# Design review: a minibinder against a Bacteroidota relaxase domain

The target is a relaxase/mobilization nuclease domain-containing protein from Bacteroidota, possibly represented here by a single domain.

Target sequence: MVAVIHTSSRLRSVLHYNENKLEQGQAECISAINYPKDADALSFNQKLNRIQRQLALNKRTKVNTVHVSLNFDPSEKLSKEQLAEISKAYLKGIGFEKQPALIYEHRDAGHPHVHIVTTNIKADGSRISLHNLGKNQSEKTRKEIEIDFGLVKAQDRKAQ

Starting binder, 63 residues: MTFDFGLTEEQYQEVVRFLETIDMDDYDVEDLVDFLGIFITSNYNKTLSREQLREILRRFLNR

Co-folded model of the target and the binder:
């Protein structure tokens, strides 16, 4: 499994990337973590507003939107339920367990890729530091997930 | 055009084709920077800075 992080100050644009692919039939929102409804019952505005309300609790932090791509080896056959479970484990491992998050399965490359949209702003208005997140906690977490879920290790595959 | 941001010439041409699929009337420059950033992280397992992404976009818009 390879995990790559994109950060932004613009939640709406990051959400639009994923929702545009959903509208084109190239993606599905498979989970809504810490949301009041299941992913299939949420409108675009309901998806946006939950994360927007939380990131607005901290007006000092400019980079307040986190996008994660989880890329799996083509040999791996993972159900939506397994992809959602892996994504929840990833978020927990990087300290985002309590964060509102949307999980999308993308199918535009002939193998499922998972995209996660979330915020580093906590419910108390404090922030989770993004400093070296990809280099430290993300790398530690993806290695633990590879073991726990029996995935192909990133070091055992060529760059995609 | 050849990039030195760790992209191959072939990867740059894929980026150009991706950007050509976007209806530019619907989005501002900063939206496009985010779309490009997500596209590159997802397809090439690379994280570029926003300044690097703006430079790629600037070159695309001026071609």
């Amino acid at each position: 499994m390879v995990a790559v992080i994109h950060t932004s100050s613009r939640l709406r644009s990051v959400l639009h990337y994923n929702e545009n692919k959903l509208e084109q039939g190239q993606a599905e929102c498979i989970s809504a973590i810490n949301y009041p409804k299941d992913a299939d019952a949420l409108s675009f505005n309901q998806k946006l507003n939950r994360i927007q309300r939380q990131l607005a609790l901290n007006k000092r932090t400019k980079v307040n939107t986190v996008h994660v791509s989880l890329n799996f080896d083509p040999s791996e056959k993972l159900s939506k339920e397994q992809l959602a479970e892996i994504s929840k484990a990833y978020l927990k491992g990087i300290g985002f367990e309590k964060q509102p998050a949307l999980i999308y399965e993308h199918r535009d490359a002939g193998h499922p890729h998972v995209h996660i949209v979330t915020t580093n702003i906590k419910a108390d208005g404090s922030r989770i530091s993004l400093h070296n997140l990809g280099k430290n906690q993300s790398e530690k977490t993806r290695k633990e997930i590879e073991i726990d879920f029996g995935l192909v290790k990133a070091q055992d595959r060529k760059a995609q | 055009m050849t990039f030195d941001f760790g992209l191959t010439e072939e990867q740059y041409q894929e980026v150009v084709r991706f950007l050509e699929t976007i209806d530019m009337d619907d989005y501002d420059v900063e939206d496009l920077v985010d779309f490009l950033g997500i596209f590159i992280t997802s397809n090439y397992n690379k994280t570029l800075s926003r300044e690097q992404l703006r430079e790629i976009l600037r070159r695309f818009l001026n071609r």

The target site combines a helix (S13, V14, H16, Y17, N20, K21), histidine-rich strands (including V2, V4, H6, S8, H67, N71 and H115) and loops (R10, D108, A109, H111). The binder faces it mainly with its second helix and the flanking loops.

All structures and effects on binding described here come from computation, not from experiment. Each design is made from, and compared with, the current lead, initially the starting binder. Substitutions always refer to the binder.

## The second helix and its flanking loops

F35L replaces a ring that rests against target S13, H16 and Y17. The design is a much poorer predicted binder. No reliable pose emerges, which suggests that leucine cannot replace the broad aromatic face on the target helix.

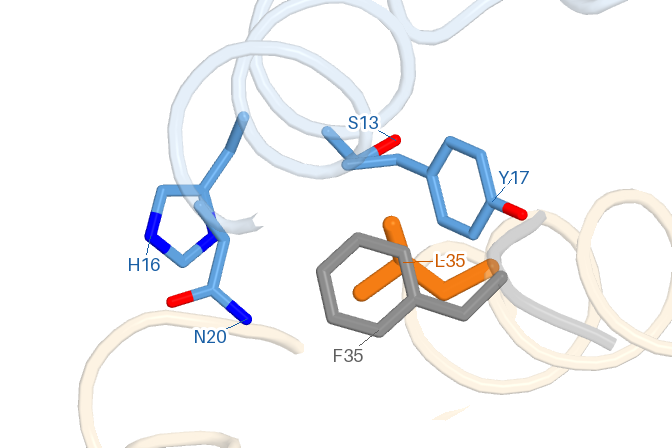
F35L beside target S13, H16 and Y17, with the old side chain gray, the new one orange and target residues blue. Here and below, any dashes link polar atoms that lie close in one sampled model; the description keeps to bonds found in a majority of the models.

N43H changes a residue with no lasting target contact. This design is a better predicted binder and becomes the current lead. Binder H43 lies against target A109, and binder S42 now packs against target H115, so the gain plausibly comes from extending the interface.

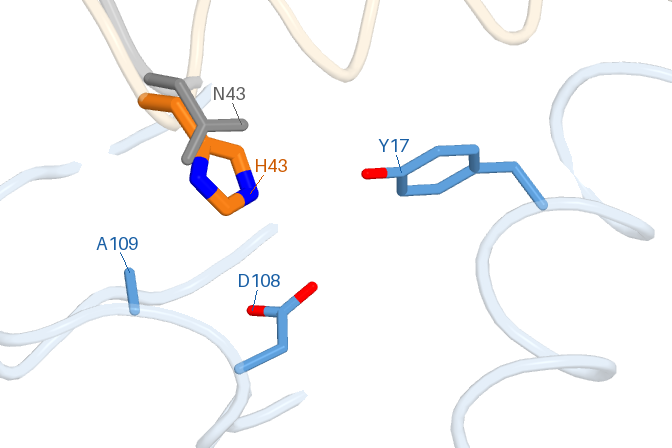
N43H with target Y17, D108 and A109.

T47K alters a loop residue that hydrogen-bonds to the backbone of target I5. The result is expected to be a much weaker binder. Lysine only grazes I5, and its long, charged side chain may sit poorly beside the strand.

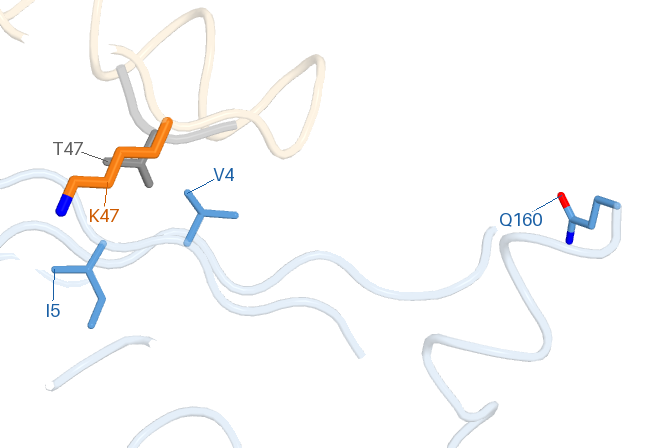
T47K near target V4 and I5.

In Y27D/F35L/K46F, the original tyrosine touches target H16 and hydrogen-bonds to N20, the phenylalanine covers the target helix, and the lysine brushes target V4. Predicted binding is far weaker, with no dependable pose. F35L alone has a similar effect, so the other substitutions cannot be judged.

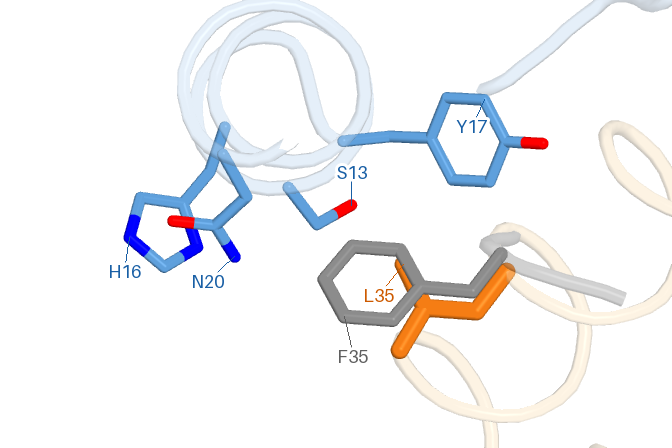
The F35L substitution of this design, with target S13, H16, Y17 and N20.

I38L reshapes a side chain nestled among target H6, V14, Y17 and H67. It makes a much poorer predicted binder. Leucine touches the same residues, so the contacts do not explain the loss.

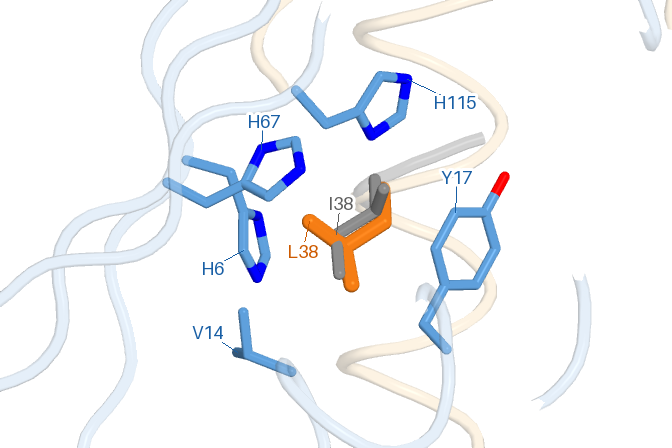
I38L among target H6, V14, Y17 and H67.

## Around target R10 and the target helix

D31N/D34Y/F35H changes three neighbors of target S13. Binder D31 also forms a salt bridge with target R10, D34 hydrogen-bonds to target H6, S8 and S13, and F35 meets target H16 and Y17. The design is expected to be a far weaker binder. It shifts to target Y35, P36 and K37, probably because too much of the original polar and aromatic fit is gone.

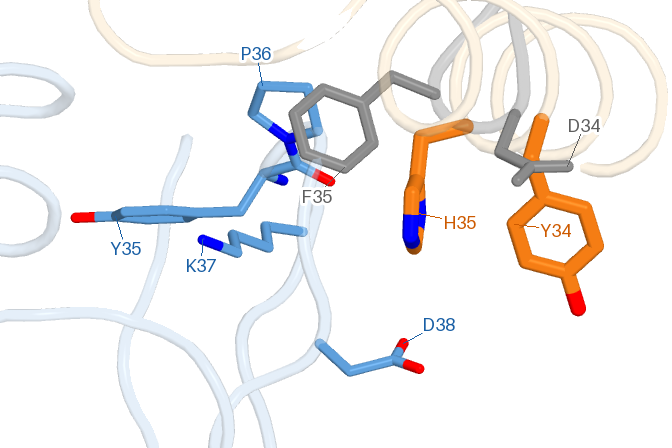
F35H and D34Y near target Y35, P36 and K37, with the old binder laid onto the new pose.

D28S/D34S/N45E replaces, respectively, another salt-bridge partner of target R10, the aspartate bonded to target H6, S8 and S13, and an asparagine that touches target V2 and V4 and bonds to N71. A much poorer predicted binder results. The pose changes and none of the new residues holds a contact. Lost polar anchoring is a likely cause, though no substitution can be singled out.

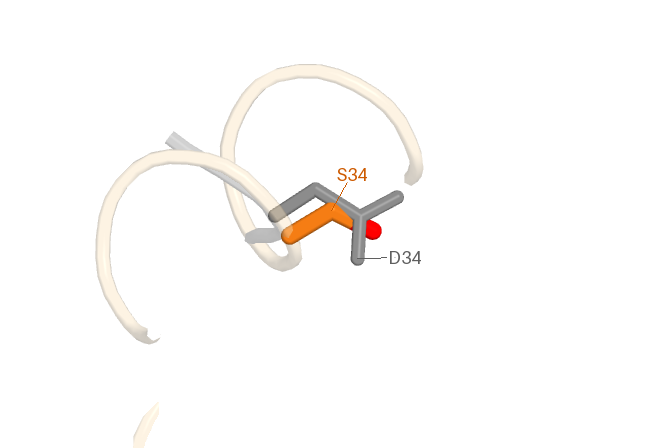
D34S, with the old binder laid onto the new pose and no target residue close enough to draw.

F18A/Y27Q/V33L removes the ring against target Y17 and the ring against target H16 and N20, and enlarges a valine with no regular contact. This design is expected to be a much weaker binder. It has no trustworthy pose, which may reflect lost aromatic cover or disturbed packing within the binder.

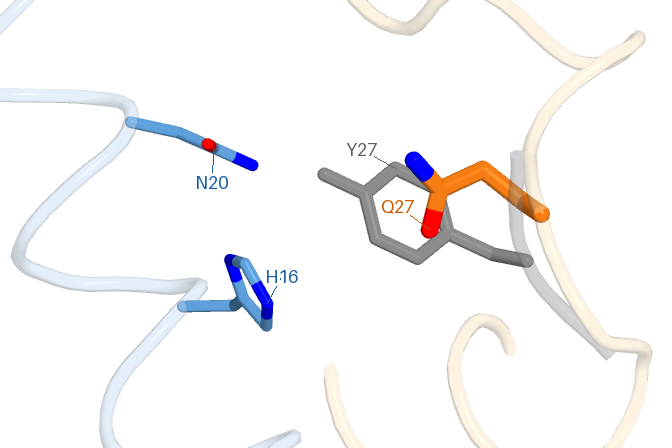
Y27Q beside target H16 and N20.

## The strand face and the middle of the site

D34M/S42K/K46E changes the aspartate bonded to target H6, S8 and S13, a serine that touches target H115 and bonds through its backbone to N71 and H111, and the lysine near target V4. It is a far poorer predicted binder, and its placement is uncertain. Methionine cannot reproduce the aspartate's hydrogen bonds, and lysine may crowd position 42, but these effects are not separated.

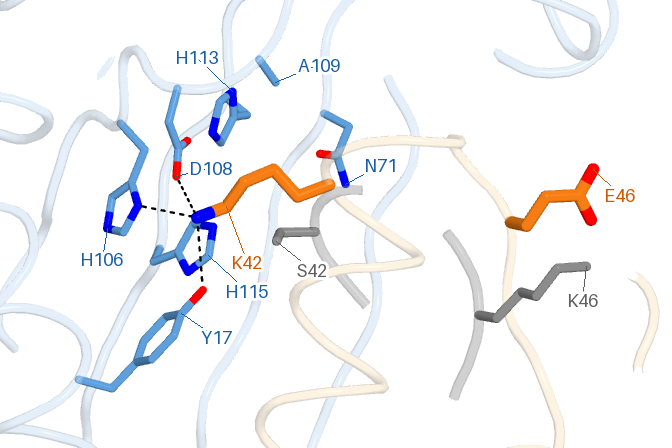
S42K and K46E with target N71, D108, H113 and H115.

T41A trims a residue that touches target V4 and makes a backbone hydrogen bond to N71. Predicted binding is about the same, and the current lead stays. Alanine still reaches V4, suggesting that the threonine hydroxyl is dispensable.

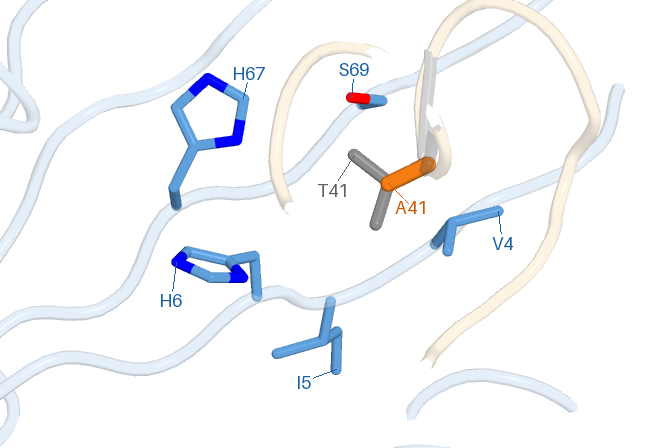
T41A near target V4, H6 and S69.

F35S puts a small polar residue in place of the ring on target S13, H16 and Y17. The design is expected to be a much weaker binder. Serine scarcely reaches Y17, and binder D31 loses its packing against target S13, consistent with a need for a large nonpolar surface here.

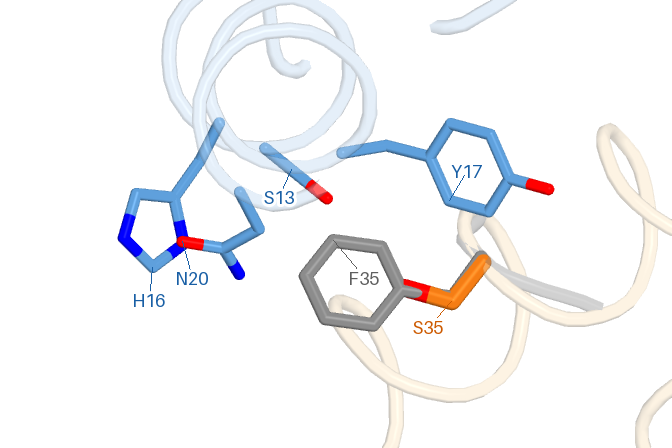
F35S facing target S13, H16 and Y17.

I38Y/Y44F/N45P alters the isoleucine among target H6, V14, Y17 and H67, a tyrosine without stable contacts, and the asparagine at target V2, V4 and N71. The outcome is a far poorer predicted binder. In its altered pose, binder Y38 merely skims target N34. Tyrosine may be too large for the original pocket, or proline may distort the loop.

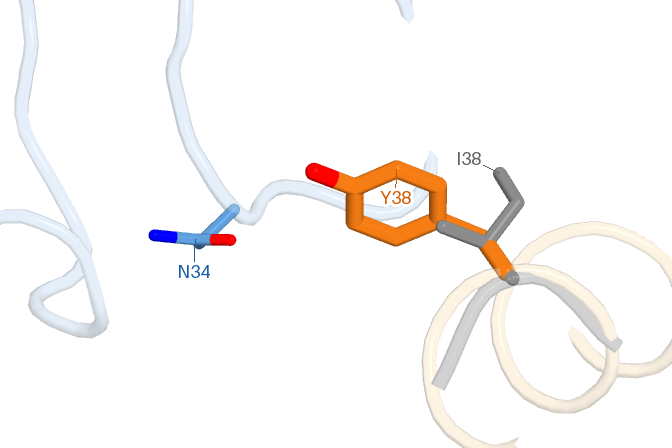
I38Y near target N34, with the old binder laid onto the new pose.

F39L/S42N/T47D replaces a ring grazing target Y17, the serine at target N71, H111 and H115, and the threonine bonded to target I5. Binding is predicted to be much weaker. The binder sits differently, with none of these positions engaged, and the contacts do not reveal which change is responsible.

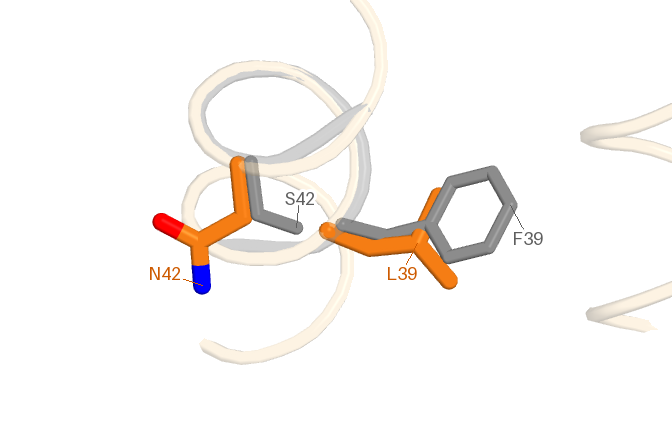
S42N and F39L, with the old binder laid onto the new pose and no target residue within drawing range.

D31I exchanges the aspartate that pairs with target R10 and touches S13 for a hydrophobic residue. This is expected to be a far weaker binder. No convincing pose is found, plausibly because isoleucine offers the arginine no complementary charge.

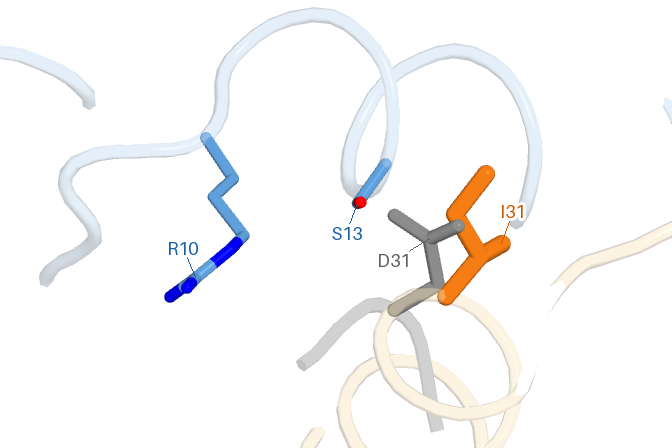
D31I beside target R10 and S13.

## Target Y17 and the N71 region

F18Y/T41A/N45S changes the ring on target Y17, the threonine at target V4 and N71, and the asparagine at target V2, V4 and N71. The design is a better predicted binder and takes over as the current lead. Binder Y18 and A41 keep their predecessors' contacts, while S45 retains target V2 and N71. Binder F39 now settles against target Y17, and binder T47 loses its bond to target I5, so that bond appears inessential. Since T41A alone is neutral, the gain probably involves F18Y, N45S or the combination.

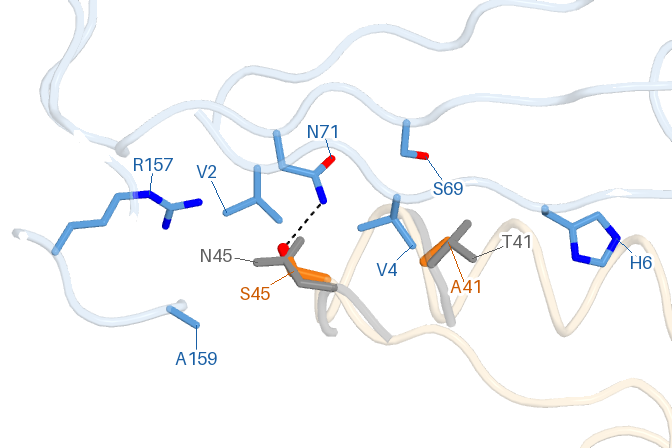
N45S and T41A with target V2, V4 and N71.

I38L, now made in this lead, again changes the residue among target H6, V14, Y17 and H67. Predicted binding is essentially unchanged, and the lead keeps isoleucine. Leucine holds the same contacts, while binder S42 gains packing against target H113 and a hydrogen bond to H115. The contrast with the earlier I38L suggests that tolerance depends on the surrounding binder residues.

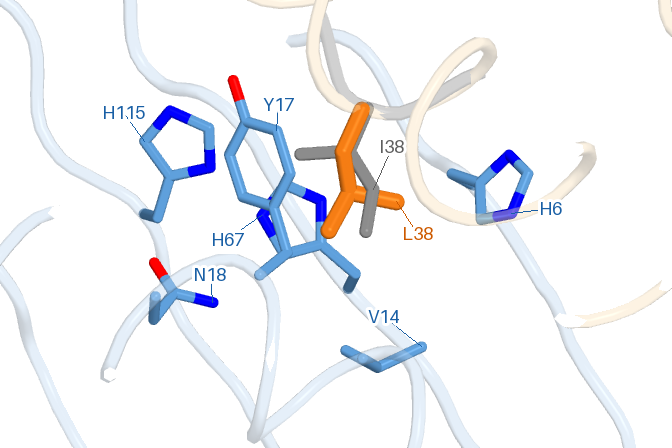
I38L with target H6, V14, Y17, H67 and H115.

F35L is also repeated in this lead, where the ring still spans target S13, H16 and Y17. It gives a poorer predicted binder, though the loss is smaller than before. Leucine reaches only Y17, supporting the idea that the ring's breadth matters.

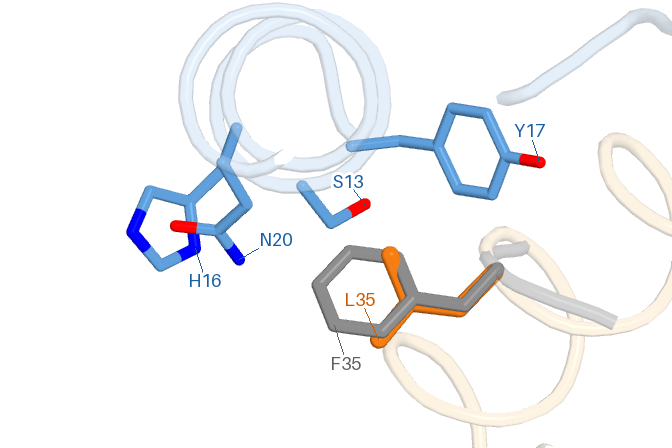
F35L against target S13, H16 and Y17.

F39Q/S42G/K46M replaces a ring on target Y17, the serine touching target H115 and backbone-bonded to H111, and the lysine brushing target V4. This design is expected to be a stronger binder and becomes the current lead. Binder Q39 stays against target Y17 and adds hydrogen bonds to it and to K21. Binder G42 keeps the backbone bond but loses target H115, and M46 remains marginal. The glutamine's polar contacts are a plausible explanation, but no design isolates them.

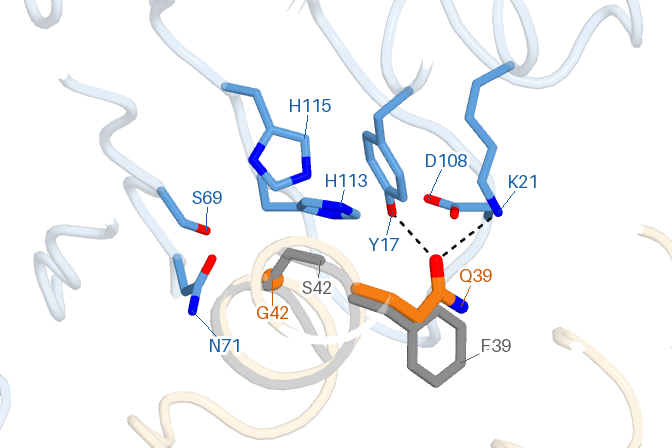
S42G and F39Q with target Y17, K21, N71 and H115.

## The whole interface

The best design overall carries F18Y/F39Q/T41A/S42G/N43H/N45S/K46M. It is a far better predicted binder than the start, and its interface is modelled with confidence.

Final sequence: MTFDFGLTEEQYQEVVRYLETIDMDDYDVEDLVDFLGIQIAGHYSMTLSREQLREILRRFLNR

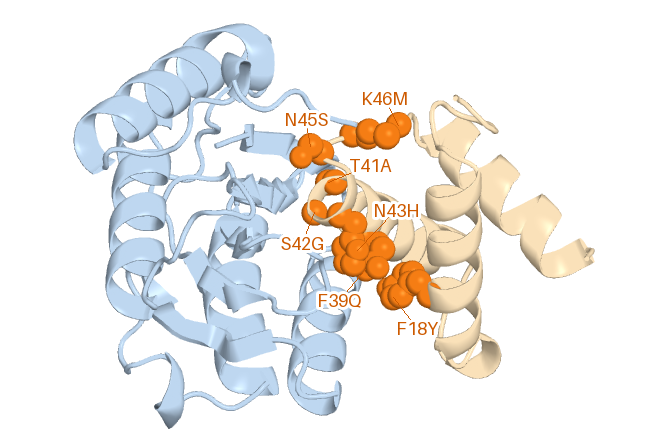
The final complex, with the target pale blue, the binder pale orange and side chains that differ from the start as orange spheres.

The predictions favor a helix with a nonpolar center: phenylalanine at binder position 35 across target S13, H16 and Y17, and isoleucine at 38 between the target's helix and strands. Beside these they favor acidic residues, with binder D28 and D31 pairing with target R10, and D34 hydrogen-bonding to target H6, S8 and S13. Aromatic residues at binder positions 18 and 27 flank the target helix. Single substitutions support the roles of 31, 35 and 38, while evidence for the others comes from combinations.

Farther along the binder, the favored pattern is small residues at 41, 42 and 45, histidine at 43 against target D108 and A109, and possibly glutamine at 39 toward target Y17 and K21. The predictions argue against shrinking F35, removing the aspartates or placing lysine at 47, and less directly against bulky residues at 38 and 42. Leucine at 38 is tolerated in only one of the leads tested, so even conservative substitutions need rechecking when the surrounding sequence changes.